The target was a 3'-5' exonuclease from Rhodobacterales, possibly just one domain of it.

Target sequence: MFPDRESELVALSQWAQLLRSDGIEPDEIAVLVRSEELVEEFSDFDKFVLLPMHEAKGAEFRAVAVAALDHDKLPDEGRIYAARDEPQLDEVMATERHLLYVAATRARDHLWLSGVEPISEFLADILEAAARS

Starting nanobody, numbered sequentially along the chain: QVQLQESGGGLVQPGGSLRLSCAASGDISRFQVLGWYRQSPGKQRELVATIFNGGSTIHVYSVKGRFTISRENAKNAWYLQMNSLKPEDTGVYYCHALSYDSKNSWGQGTQVTVSS

Predicted starting complex, target first:
């Protein structure tokens, strides 16, 4: 976890370079973030498979980075604010947790987890899923 | 392959404290995630606490404020300070490490029993 986005981007770039030196091709590396706005923030990684998390369903990659696991980016604030009542909020929270689980399980060989502090409380679900592999 | 060894478990009364230690056979700075898990009888292994290579921590809700994870890179070790122990904290505690290559390393477990 990192103190700022710039530090996260640098560290992620170094990790991706190690994968490339091991012979992993750019189309085998996914960088998954929660939103289209974050895709723009991570645009330096557009030579890899750079996607919002919901677009990664049904695909698998040799390497996956699940990035920007920040408190205010996950769960998505737009979906939180759009919820009109407690049942809708509960559904949003459950869906957001499932989306993270799906993202973390797209990796076959290598998984990277990162974010800017303060970190999302949903990260515990990702860690438990990664520990089972 | 890094080997992990837990120590510090035992029998303690409710309200007591224990400190668990995990010693690694190699350089722990190579792991993105270090952690502690526990398994109560008849249940699945569950996360207790995590510390990242940069020092950030996560503690699950049931232990927040009572347990503290820490690390000592120079000794290739990490710790779980457990205070205000409750009977529901009883279980086998495992240290865990996740490498950047998505490889999991597990200790063999240490028993913690909280009983009158």

Every structure and outcome here came from computational prediction, and no binding was measured.

The first mutant carried D101N in CDR3 and ranked about the same as the starting design. The binder's D101 had only grazed target D109 and H110, and the asparagine did likewise. Removing a negative charge near D109 might have been expected to help, but the contact was probably too slight to matter. The starting sequence remained the working design.

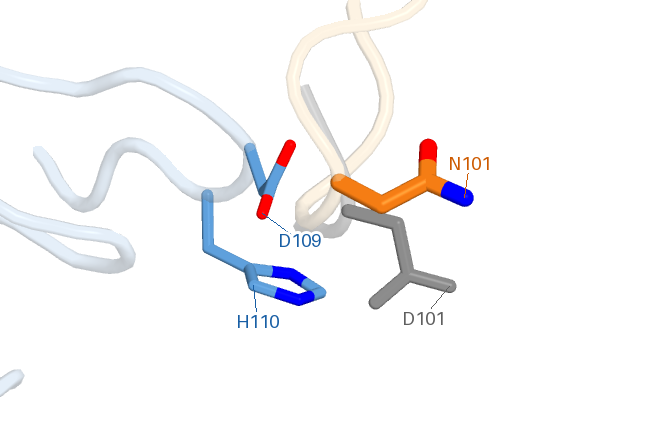
D101N near target D109 and H110, with the old side chain in gray, the new one in orange and target residues in blue. The close-ups each come from a single predicted structure, whose polar contacts are dashed; the text counts only contacts that most of the models share.

T50Y in CDR2, combined with Y100L and S102I in CDR3, ranked far worse. In the working design, T50 had rested against target L127, Y100 had packed on target W112, and S102 had touched target H110 while hydrogen bonding to the backbone of target L111. The mutant could not be placed reliably on the target, so its new contacts were unknown. Crowding at position 50 or loss of the aromatic ring at 100 was plausible, but no single swap could be blamed. All three were dropped.

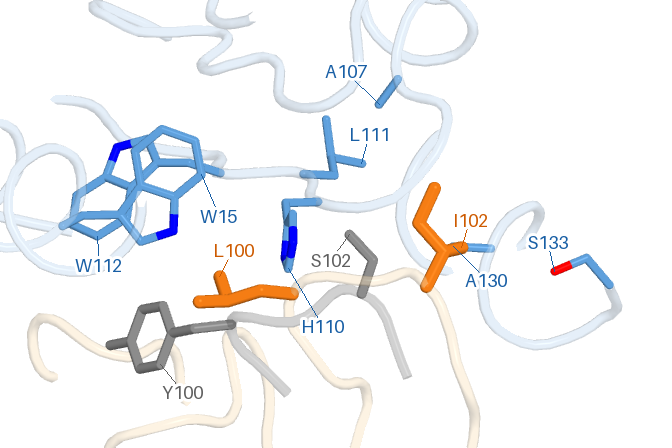
S102I and Y100L, with target residues including A107, H110, L111 and W112.

The next mutant paired G54N in CDR2 with S102I and K103R in CDR3, and its predicted affinity was higher. G54 had scarcely reached target M1, whereas N54 packed against it and hydrogen bonded to its backbone. I102 gave up the serine's hydrogen bond but lay across target A107, D109, H110 and L111, where a loop runs into a strand. The binder's Y100 also gained a backbone-to-backbone hydrogen bond with target L111. Neither lysine nor arginine at 103 made a lasting contact.

The added contacts at 54 and 102 were the likeliest sources of the gain, though the credit could not be divided. Since S102I was tolerated here, suspicion for the previous result shifted toward T50Y and Y100L. All three swaps entered the working design.

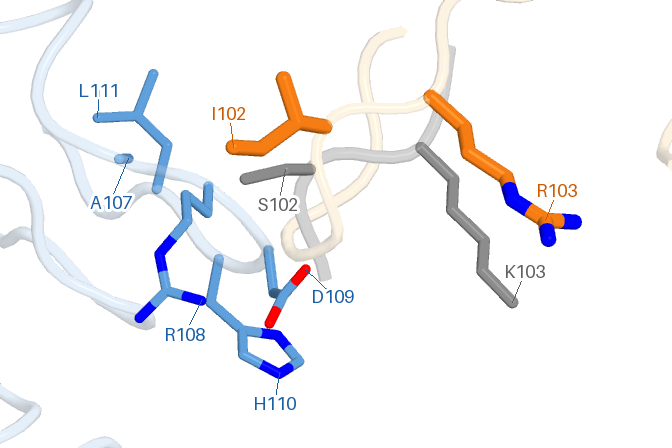
S102I and K103R, with the target stretch from A107 to L111.

With F52Y, N54T and S56K together in CDR2, the mutant ranked much worse, and the prediction settled on no dependable binding mode. F52 had sat against target M1, L123 and L127, a nonpolar patch that might not accommodate a tyrosine hydroxyl. N54 and S56 had both packed on M1, with N54 hydrogen bonding to its backbone and S56 to target E117. A lysine could in principle have paired with E117, but any such benefit did not rescue the combination. The individual effects stayed unresolved, and none of the swaps was kept.

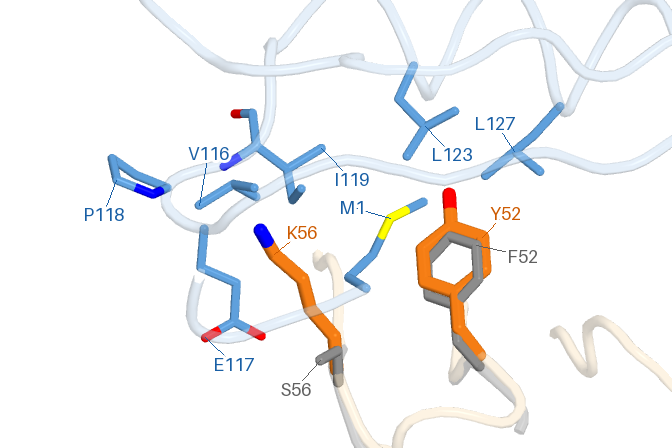
F52Y and S56K laid onto the earlier design's pose, with target residues including M1, E117, L123 and L127.

Y100T, alone in CDR3, made the predicted affinity far lower. The tyrosine had packed on target W112 while its backbone paired with that of target L111, and without it no convincing complex emerged. Threonine has the same backbone groups but cannot cover a tryptophan as a broad ring does, so the lost packing was the likely cause. That reading also fitted the earlier mutant containing Y100L. Y100 stayed.

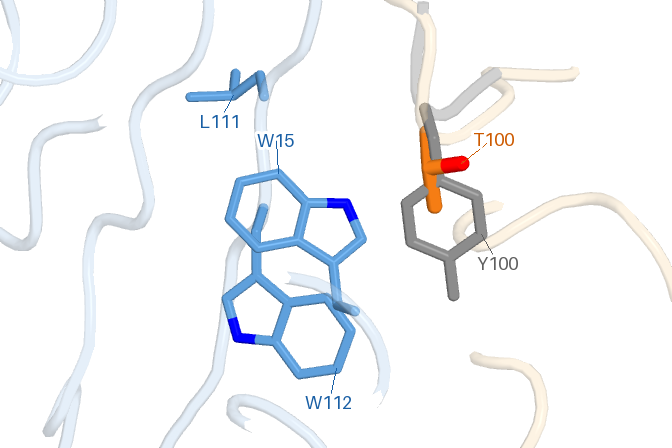
Y100T, with target W15, L111 and W112.

A mutant with V33Y in CDR1, S56N in CDR2 and D101Y in CDR3 ranked far below the working design. Its position on the target was too uncertain to read contacts from. Beforehand, V33 had packed on target L127, S56 had touched target M1 and hydrogen bonded to target E117, and D101 had only brushed target D109 and H110. Tyrosine in place of a compact valine may have overfilled the space beside L127, although either other swap could have contributed. The mutant was set aside.

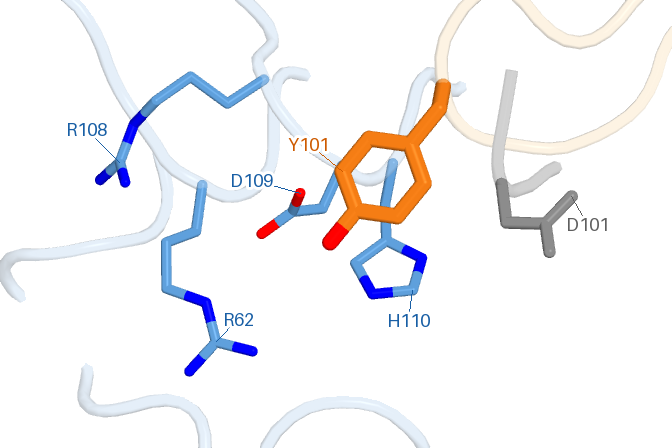
D101Y laid onto the earlier design's pose, with target R62, R108, D109 and H110.

S99D in CDR3 ranked better. Neither the serine nor the aspartate held a steady contact with the target, so direct interactions did not explain the result. The changes appeared elsewhere: binder N54 gained a hydrogen bond to target E117, binder K64 formed a salt bridge with target E121, and binder D101 hydrogen bonded to target H110. The aspartate may have altered the shape of CDR3 or the seating of the whole nanobody. It was carried forward.

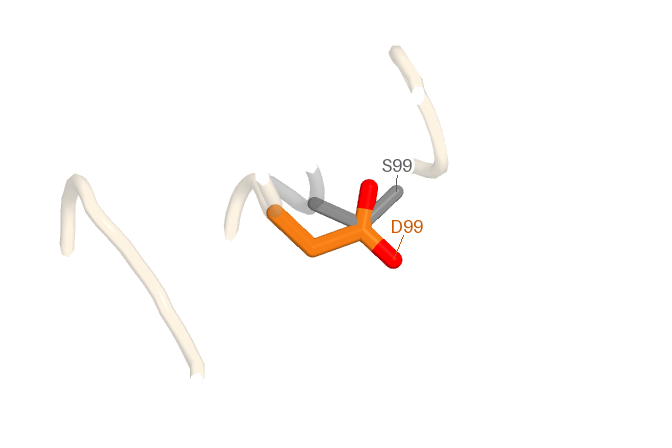
S99D, with no target residue near enough to be drawn.

For H96M in CDR3, predicted affinity was much lower. H96 had packed against target A131, on the helix near the end of the chain, and the methionine mutant found no well-defined place on the target. A flexible, nonpolar side chain was evidently no substitute, perhaps because the flat, polar ring fitted this spot or supported the base of the loop. The working design kept H96.

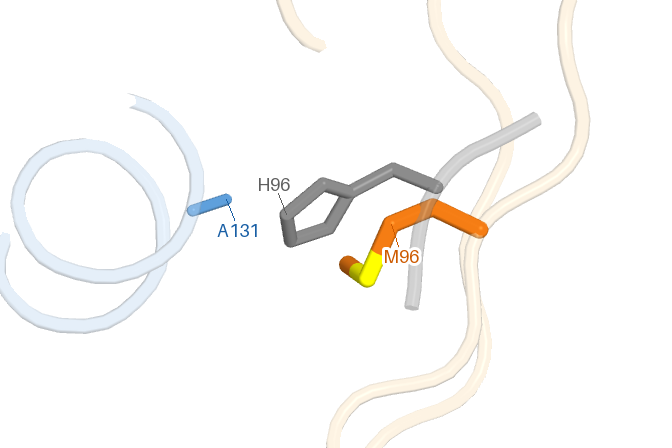
H96M beside target A131.

T57S in CDR2 left the ranking essentially unchanged. The threonine had made only glancing contact with target I119, and the serine made none that persisted. The missing methyl group apparently contributed little at this edge of the interface, and the swap was not adopted.

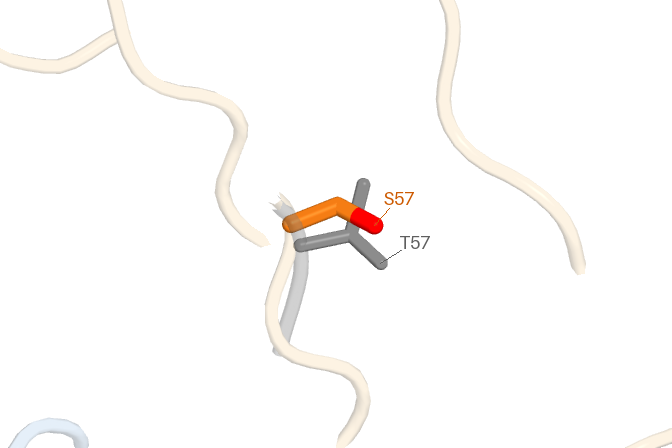
T57S, with no target residue close enough to appear.

The mutant carrying V33I in CDR1 ranked far worse. Isoleucine still packed on target L127, as valine had, but the hydrogen bond from binder N54 to target E117 and the salt bridge from binder K64 to target E121 both disappeared. One extra carbon in a snug site may have shifted the nanobody enough to disturb distant contacts. A size limit would also fit the earlier mutant containing V33Y. V33 was retained.

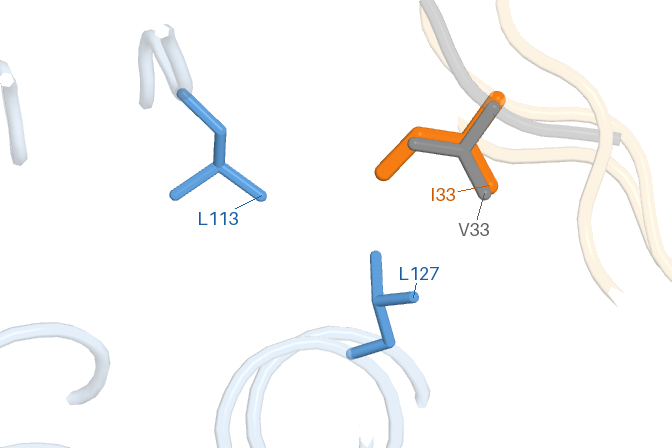
V33I, with target L113 and L127.

N54E in CDR2 produced no appreciable change in predicted affinity. Like the asparagine, the glutamate packed on target M1 and hydrogen bonded to its backbone. It lost the hydrogen bond to target E117 and brought a negative charge close to that acidic residue, at little apparent cost. This suggested that the M1 contact mattered more than the E117 bond. N54 remained in the working design.

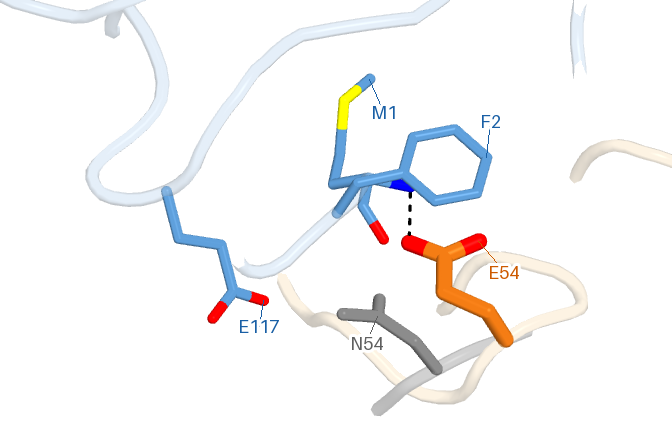
N54E, with target M1, F2 and E117.

After T50R in CDR2, the design ranked much worse and no longer had a credible modelled pose. The small threonine had packed on target L127. Arginine is long and charged, and probably could neither fit nor find a polar partner against that leucine. Together with the earlier mutant containing T50Y, this pointed to little spare room at position 50. The swap was discarded.

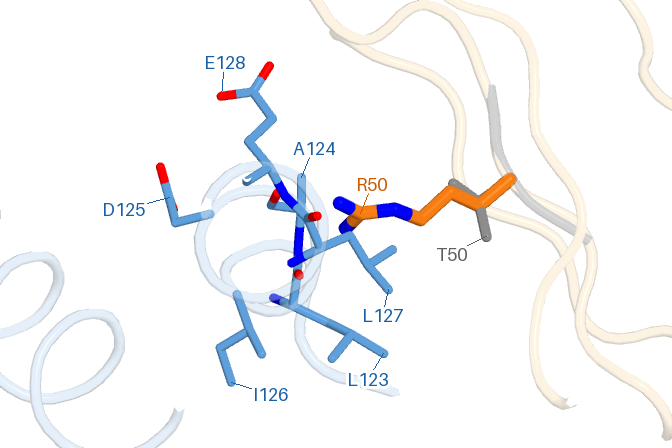
T50R laid onto the earlier design's pose, with target residues L123 through E128.

N54D in CDR2 gave a far lower predicted affinity. The aspartate kept the packing and backbone hydrogen bond with target M1, but its position no longer hydrogen bonded to target E117, and binder S56 lost its bond to E117 as well. Charge alone could not account for this, because glutamate had been tolerated. The shorter aspartate may have had less freedom to move its charge into a comfortable position, though the contacts did not establish that. The working design was unchanged.

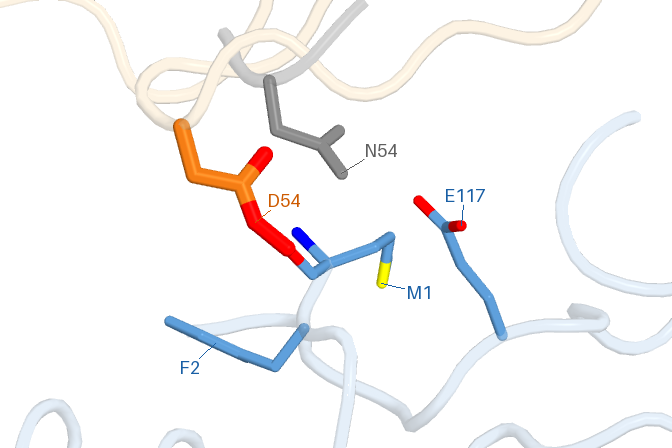
N54D, with target M1, F2 and E117.

H96V in CDR3 ranked well below the working design, by a large margin. The histidine's packing on target A131 gave way to a complex too uncertain to interpret. Both a long nonpolar residue and a short, branched one had now fared badly here, which suggested that the ring's shape or polarity was needed. H96 stayed.

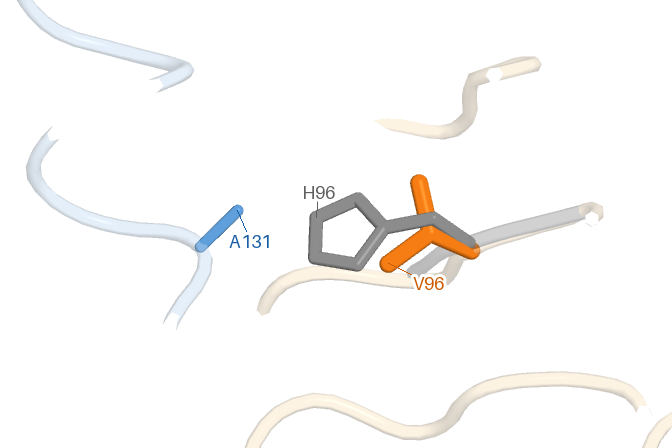
H96V laid onto the earlier design's pose, beside target A131.

With I58F in CDR2, predicted affinity was higher. The isoleucine had packed on target I119 and L123, and the phenylalanine kept those contacts while extending to E121 and A124. Binder S56 also gained a hydrogen bond to the backbone of target M1. In exchange, binder Y37 stopped packing on target A131, and binder N54 lost its packing on M1 and its bond to target E117. The ring's wider coverage of the start of the helix appeared to outweigh those losses, and the swap joined the working design.

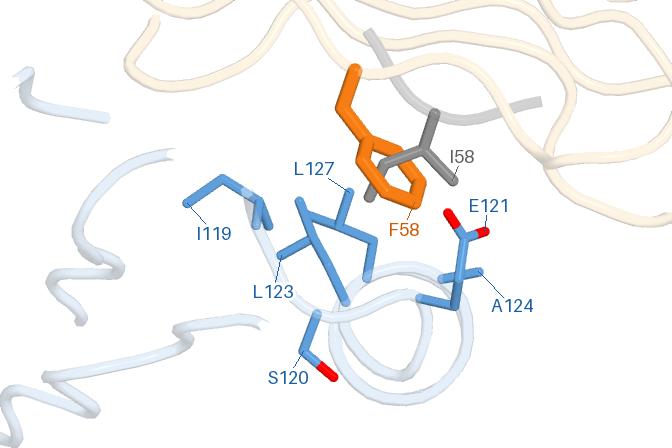
I58F, with target residues including I119, E121, L123 and A124.

That design was the best overall. It carried G54N, I58F, S99D, S102I and K103R, ranked far better than the start, and had a confidently predicted interface.

Final sequence: QVQLQESGGGLVQPGGSLRLSCAASGDISRFQVLGWYRQSPGKQRELVATIFNNGSTFHVYSVKGRFTISRENAKNAWYLQMNSLKPEDTGVYYCHALDYDIRNSWGQGTQVTVSS

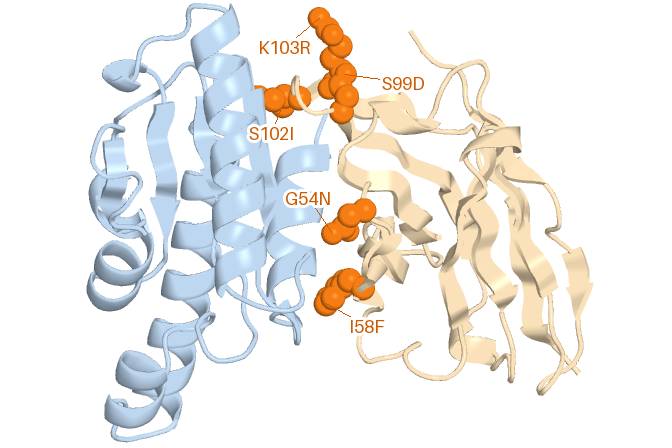
The whole final complex, with the target in pale blue, the binder in pale orange and side chains that differ from the start as orange spheres.

Taken together, the predictions favored a binder that fitted closely around the target helix bearing L123, A124, L127 and A131. Target L127 was best met by compact side chains, V33 and T50, while F52 covered target M1 and L123 and a larger aromatic at 58 reached from target I119 to A124. The binder's framework shared the work: Y37 hydrogen bonded to the backbone of L127, L47 lay on A124, L127 and E128, and W106 joined CDR3 residues H96 and N104 against A131.

Along the target strand from H110 to L113, the predictions favored backbone hydrogen bonds from binder Q32 and Y100, with an aromatic ring at 100 against target W112. Isoleucine at 102 and asparagine at 54, the latter bonding to the backbone of target M1, were favored as part of a combination. Aspartate at 99 seemed to help indirectly, and positions 57 and 101 tolerated conservative swaps. The predictions argued against extra bulk at 33 or 50, threonine at 100, methionine or valine at 96, and aspartate at 54.